# A nanobody against an archaeal flagella cluster protein

The surface this nanobody covers has three parts: a short strand at the target's N-terminus, the helix that follows it, and a loop that carries both nonpolar and acidic side chains. The target is a flagella cluster protein from Archaea, and the sequence shown may be just one domain of it.

Target sequence: MASVENIDEMKSYLTPREENEMTASYQNTTSIACPVCEESFDYLVVCKRPETSLSLGKVMNLCTVTNEDGRLFLFTHE

Starting nanobody (VHH): QVQLQESGGGLVQPGGSLRLSCAASGSISDINLMGWYRQTPGNQRELVATIYSFGLTNYADSLKGRFTISRENAENTVYLQMNSLKPEDTAIYYCKYLFGTPGGRLETYWGQGTQVTVSS

All structures and binding outcomes here are computed estimates, and none has been measured. Residues are numbered sequentially along each chain, without an antibody numbering scheme. Each mutant carries replacements in the binder and is compared with its parent, the best design so far, which we call the incumbent.

At the start, the binder's CDR2 runs along the target's strand and reaches the helix and loop, while CDR3 lies against the loop. Framework residues add polar contacts to the strand and loop.

## The helix and the neighbouring loop

Against the starting design, F54Y is predicted to make a far poorer binder. In CDR2, F54 rests against M10 and Y13 of the target's helix. Tyrosine adds only a hydroxyl, which may be hard to accommodate on a largely nonpolar surface. The mutant cannot be placed reliably on the target, however, so no new contacts support that inference.

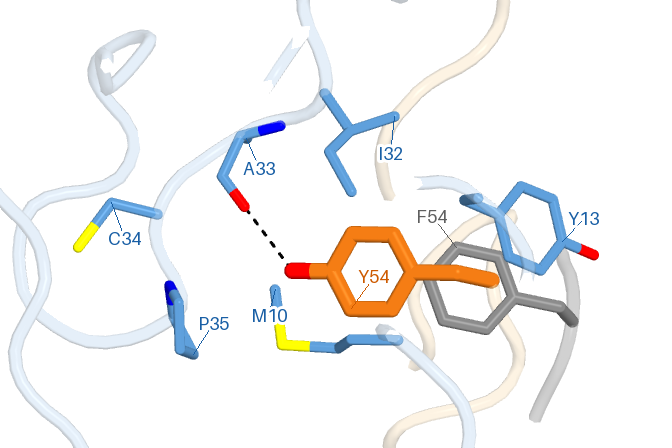
F54Y, with the old side chain in gray, the new one in orange, and target residues including M10, Y13 and I32 in blue. Each close-up shows one of several predicted models, with close polar atoms joined by dashes; the text counts only contacts that most of the models share.

Together, I31A, T57W and L98Y greatly weaken predicted binding. In the incumbent, I31 of CDR1 only grazes the target, T57 of CDR2 pairs its backbone with that of target E5, and L98 of CDR3 lies against target A33 and E38. The added aromatic bulk could be disruptive, but the mutant has no dependable modelled position, and no single replacement can be blamed.

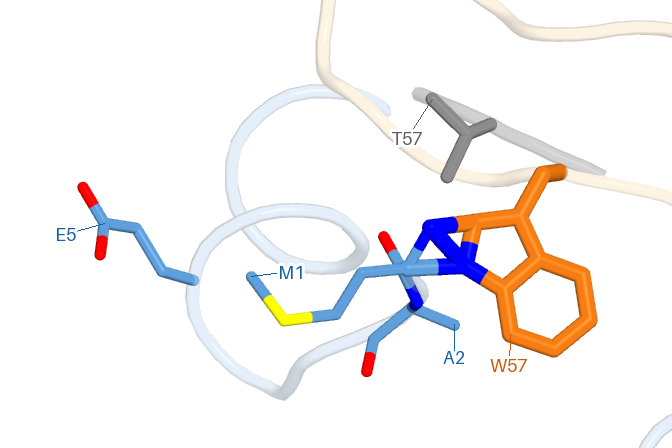
T57W, shown with target M1, A2 and E5.

What T101Y does, in the model, is leave binding about as it was. The backbone of T101 in CDR3 hydrogen-bonds to target S31, whereas the tyrosine finds no lasting contact. Binder N58 meanwhile gains a hydrogen bond to the backbone of target S3, so the lost bond may be either minor or compensated. The starting design remains the incumbent.

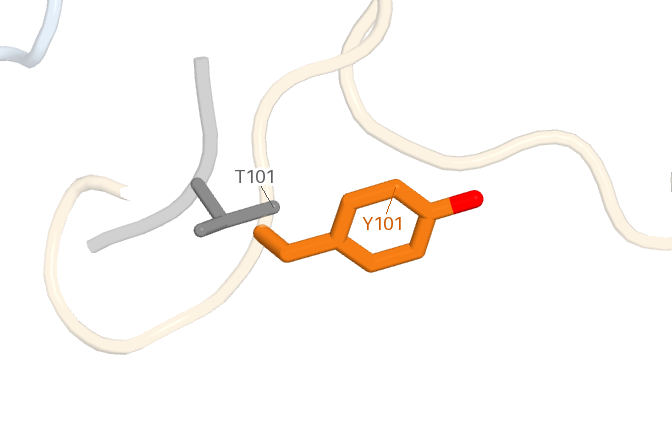
T101Y, with no target residue near enough to draw.

## Along the N-terminal strand

The T57K mutant is predicted to bind the target more tightly than the incumbent does. Both threonine and lysine make a backbone hydrogen bond with the backbone of target E5. Nearby, binder Y59 settles against E5 and binder D61 pairs its backbone with target M1, while binder K64 loses its salt bridge to E5. A positive charge plausibly suits this acidic neighbour, although K57 forms no salt bridge itself. T57K is carried forward.

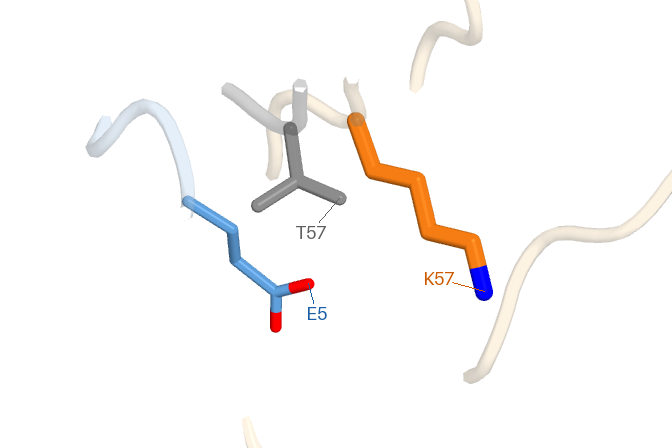
T57K beside target E5.

Compared with this new incumbent, N58V is predicted to give a far better binder. This CDR2 asparagine touches target V4 and hydrogen-bonds to the backbone of target P35. Valine gives up the bond and makes nonpolar contact with both residues. Binder I31, F54 and G55 gain contacts with target I32, E9 and N6 respectively, while binder N32 loses its hydrogen bonds to the target's loop.

A site between a valine and a proline probably suits a small hydrophobic group better than an amide, and valine's branched side chain also favors an extended backbone. N58V joins T57K in the incumbent.

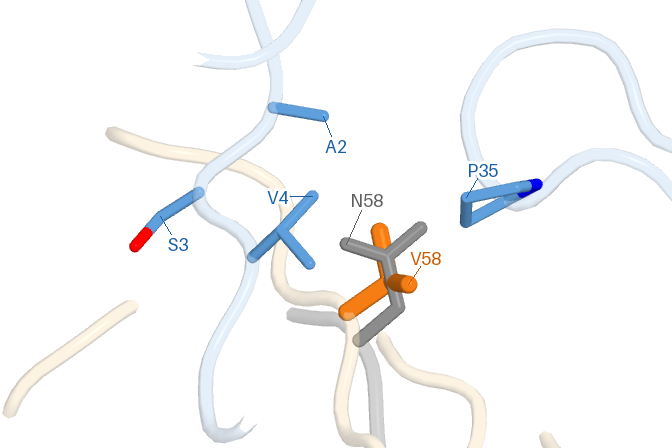
N58V among target A2, S3, V4 and P35.

## Where strand, helix and loop meet

The combination of F54V, G55H and L98F sharply weakens computed binding. Binder F54 now spans target E9, M10, Y13 and I32. Valine keeps E9 and Y13, adding a backbone hydrogen bond to the latter, but no longer reaches M10 or I32. Binder H55 retains glycine's backbone bond to target N6, and F98 lies more fully against target A33 and E38. Losing the ring at 54 is a plausible cause, though this mutant does not isolate it.

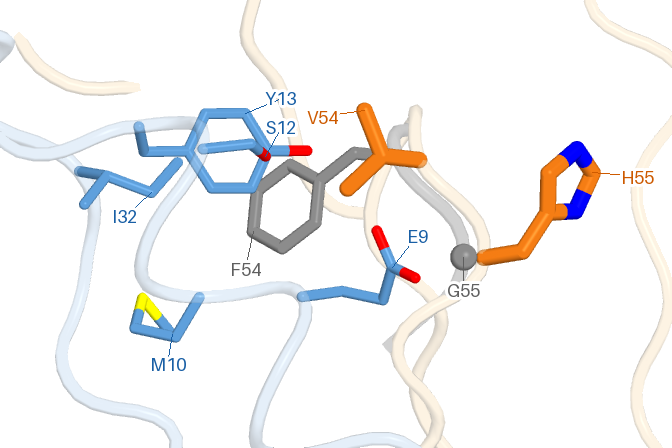
F54V and G55H with target E9, M10, S12, Y13 and I32.

The expected effect of V58N, L98G and L106A is to reduce binding greatly. The restored asparagine only skims target V4 and P35, and binder Y52 and L56 lose contact with target I32 and M10 respectively. In CDR3, G98 makes no stable contact, and A106 trades leucine's contacts with target A33 and E39 for a backbone bond to E38. Undoing the valine is the natural suspect, given its earlier effect alone, but the CDR3 replacements may contribute.

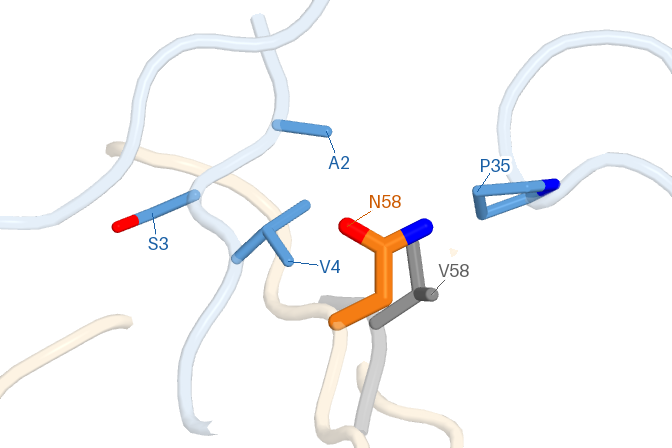
V58N with target A2, S3, V4 and P35.

The complex with the Y52L mutant is modelled as less tight than the incumbent's. Y52 in CDR2 lies against target I32 and P35 and hydrogen-bonds to the backbone of target A33. Leucine keeps only the P35 contact, and binder I31, F54 and G55 lose the contacts they gained with N58V. Since leucine removes both ring and hydroxyl, this mutant alone cannot tell us which matters.

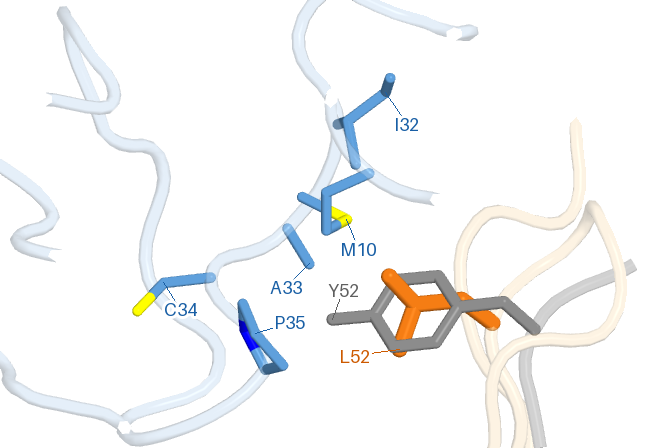
Y52L facing target M10 and the loop from I32 to P35.

Against the incumbent, Y52F is predicted to leave the binder essentially unchanged. Phenylalanine loses the hydrogen bond to target A33 but stays against I32 and P35, and binder L56 now also touches target P35. Read alongside the leucine result, this suggests that the aromatic ring matters more than the hydroxyl. The incumbent keeps Y52.

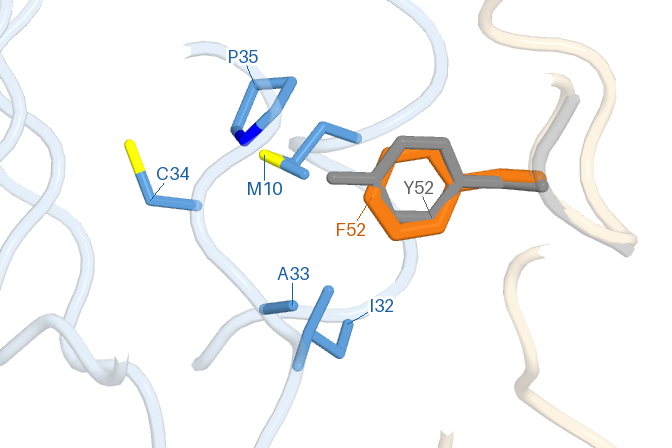
Y52F facing target M10 and the loop from I32 to P35.

Introducing L56E, G104K and L106I greatly weakens predicted binding. In the incumbent, L56 of CDR2 nestles among target V4, N6, I7 and M10. In CDR3, G104 brushes target S31 and S40, and L106 covers target A33 and E39. Burying a carboxylate in the mostly nonpolar site at 56 would probably be costly, but the model finds no trustworthy arrangement for this complex, and the three effects cannot be separated.

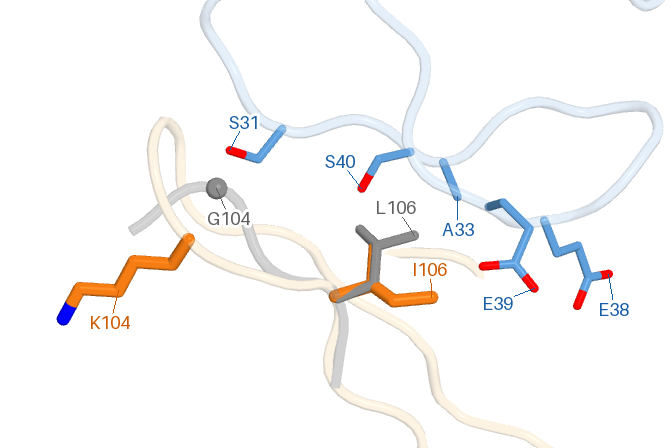
L106I and G104K, laid onto the earlier design's pose, with target S31, A33, E38, E39 and S40.

What L33N, K57R and Y59H are expected to do is leave binding roughly where it was. In CDR1, N33 largely lets go of target E38, which leucine lay against. Binder R57 keeps the backbone pairing with target E5 and adds a salt bridge to it. Binder H59, like tyrosine, pairs with the backbone of target S3 and leans on E5. Gains and losses may cancel, or all may be small, and none of these replacements is kept.

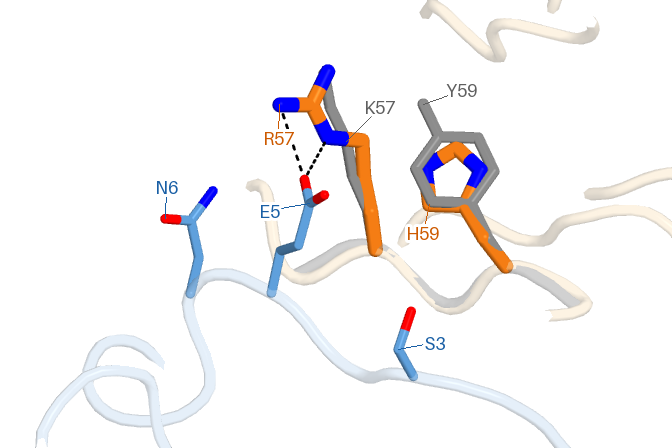
Y59H and K57R alongside target S3, E5 and N6.

The V58Q mutant is predicted to hold the target less tightly than the incumbent does. Where valine fits against target V4 and P35, glutamine touches A2 and V4 and hydrogen-bonds to the P35 backbone, much as the original asparagine does. Binder Y52 also loses its contact with target P35. Both amides thus fare worse than valine, which suggests that compact nonpolar contact is worth more here than the hydrogen bond.

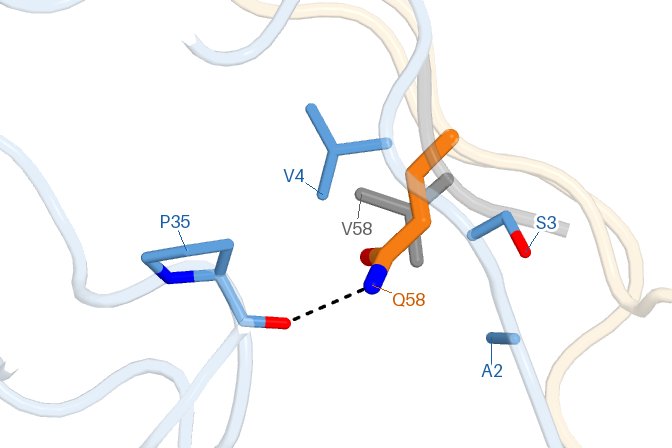
V58Q among target A2, S3, V4 and P35.

Made again, now in the incumbent carrying K57 and V58, F54Y is predicted to give a far poorer binder. This time there are contacts to compare. Phenylalanine reaches target E9, M10, Y13 and I32, but tyrosine keeps only Y13, and binder G55 and L56 lose their hold on target N6. The hydroxyl, which needs both room and a polar partner, probably keeps the ring from seating between helix and loop.

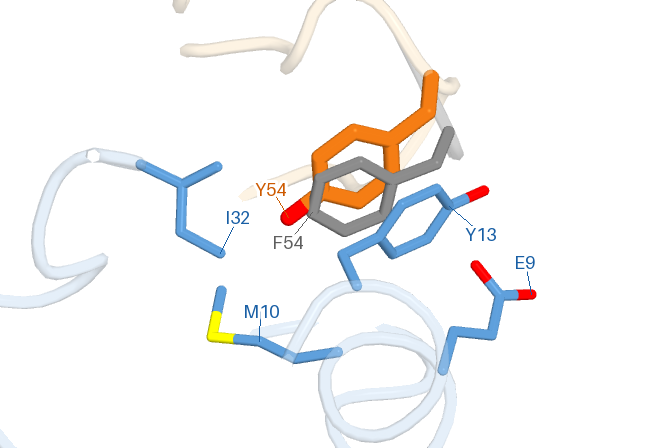
F54Y with target E9, M10, Y13 and I32.

## The acidic end of the loop and the strand's edge

T50H weakens modelled binding by a wide margin. T50 in CDR2 scarcely reaches target E38, while histidine presses against it and forms a hydrogen bond. Elsewhere, however, binder F54 loses target E9 and M10, and binder I31 loses target I32. The larger side chain may shift the binder away from the helix, so a local gain has to be weighed against the whole interface.

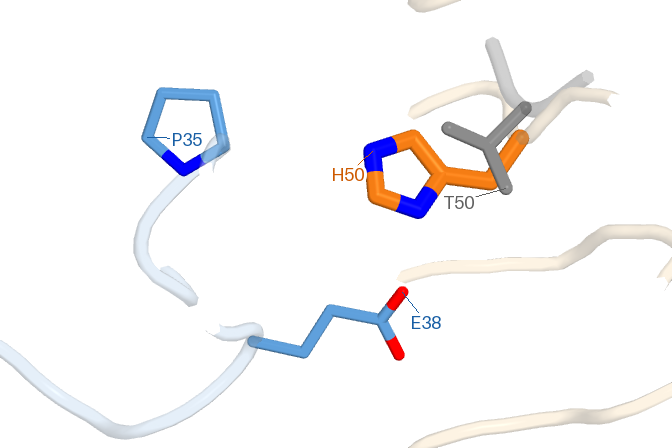
T50H near target P35 and E38.

The predicted effect of Y59F, L98G and L106S is to boost binding. Binder F59 preserves tyrosine's backbone pairing with target S3 and its contact with E5. In CDR3, G98 gives up leucine's marginal contacts, while S106 leaves target A33, stays against E39 and hydrogen-bonds to the backbone of E38. CDR2 adjusts too: Y52 moves from target I32 to A33, and L56 exchanges target N6 and M10 for P35.

A small polar residue at 106 may suit this acidic stretch, but no replacement can take sole credit. L98G also appears in the far poorer mutant containing V58N, so a group's outcome says little about each member. All three replacements enter the incumbent.

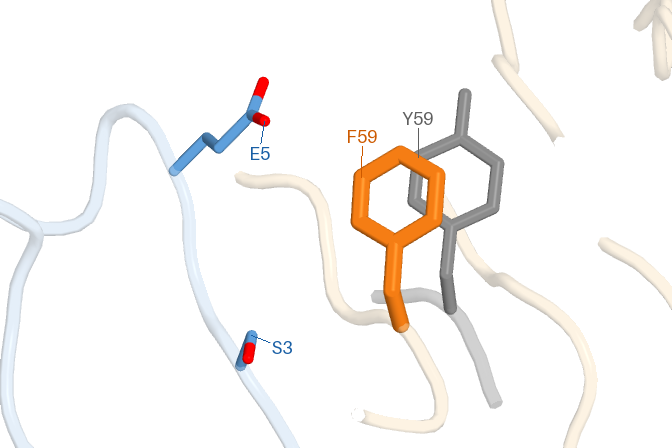
Y59F beside target S3 and E5.

The complex with the G100S mutant is computed to be less tight than the new incumbent's. G100 in CDR3 only brushes the target's loop, whereas serine rests against target S31 and A33. In exchange, the backbones of binder T101 and G104 lose their hydrogen bonds to target S40, and binder L33 loses target E38. Glycine's small size or flexibility may permit a CDR3 shape that serine disturbs.

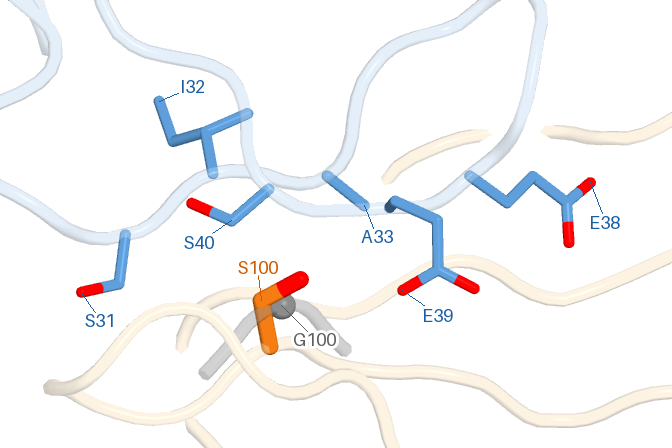
G100S with target loop residues including S31, A33 and S40.

Relative to the incumbent, G55N, G103S and S106N are predicted to make a poorer binder. Binder N55 keeps the backbone bond to target N6, N106 reproduces serine's contacts with target E38 and E39, and S103 loses only a faint touch on target S40. These local contacts hardly explain the result. As with G100S, though, binder T101 and G104 lose their bonds to S40, which hints again at an altered CDR3 shape.

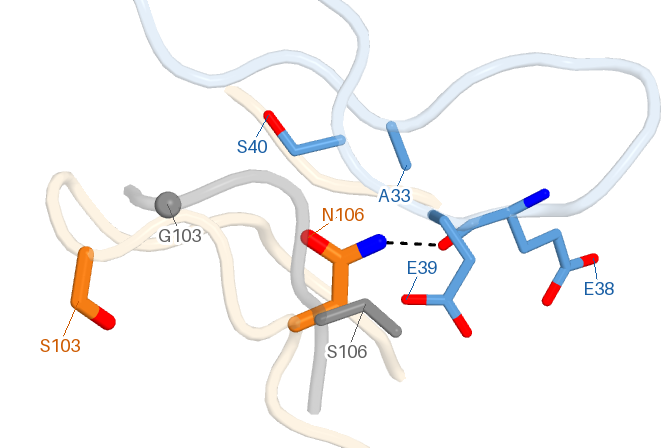
S106N and G103S with target A33, E38, E39 and S40.

F59L has no appreciable effect on predicted binding. Leucine keeps the backbone pairing with target S3 but loses the ring's contact with E5. Binder K64 loses contacts with the strand, including a salt bridge to target E5 that the incumbent has regained, while binder L56 recovers target N6 and M10. The ring at 59 appears dispensable, but with no gain the incumbent keeps F59.

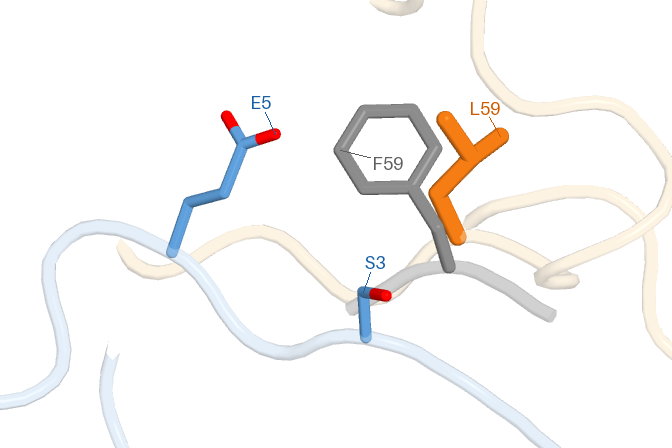
F59L beside target S3 and E5.

What G103H does, by prediction, is leave binding much as it was. Glycine and histidine alike make only glancing contact with target S40. This CDR3 position probably lies too far out for its side chain to add much, and the replacement is not kept.

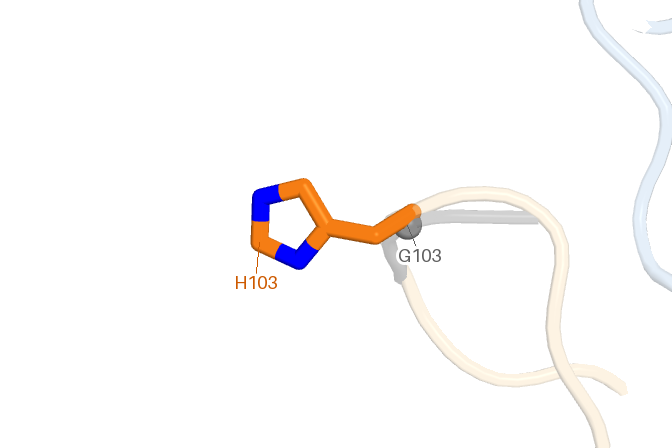
G103H, with no target residue near enough to draw.

## The whole interface

The best design overall carries T57K, N58V, Y59F, L98G and L106S. It is predicted to bind far better than the starting nanobody, and its interface is modelled with confidence.

Final nanobody: QVQLQESGGGLVQPGGSLRLSCAASGSISDINLMGWYRQTPGNQRELVATIYSFGLKVFADSLKGRFTISRENAENTVYLQMNSLKPEDTAIYYCKYGFGTPGGRSETYWGQGTQVTVSS

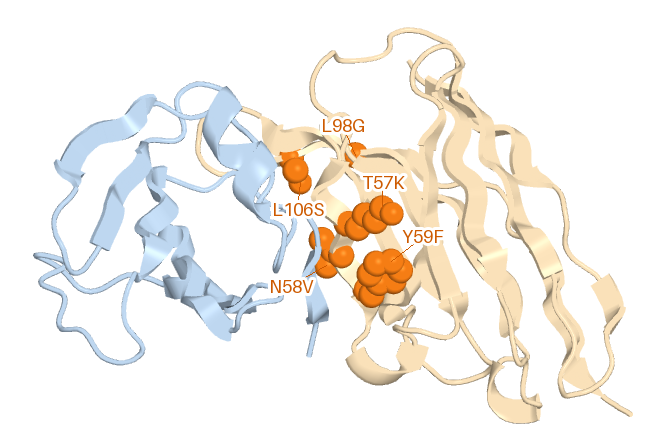
The whole final complex, with the target in pale blue, the binder in pale orange, and side chains that differ from the start as orange spheres.

Along the target's strand, the predictions favor a binder whose positions 57 and 59 pair their backbones with target E5 and S3. Lysine is preferred to threonine at 57, while 59 accepts phenylalanine or leucine about equally. Between them, position 58 gives the clearest gain: valine against target V4 and P35 does better than either amide, despite their hydrogen bonds.

Between helix and loop, the predictions favor an aromatic ring at binder position 52, with or without a hydroxyl, and phenylalanine at 54. Leucine at 56 fits its nonpolar surroundings, though it is never replaced alone. The replacements to avoid here are leucine at 52, tyrosine at 54, histidine at 50 and, less certainly, an acid at 56.

At the acidic end of the loop, the favored design holds target E38 through a hydrogen bond from binder Y37 and a salt bridge from binder K96. Glycine at 98 and serine at 106 are supported only as a group with F59. The predictions also favor keeping glycine at 100, and avoiding CDR3 replacements that cost the binder its backbone hydrogen bonds to target S40.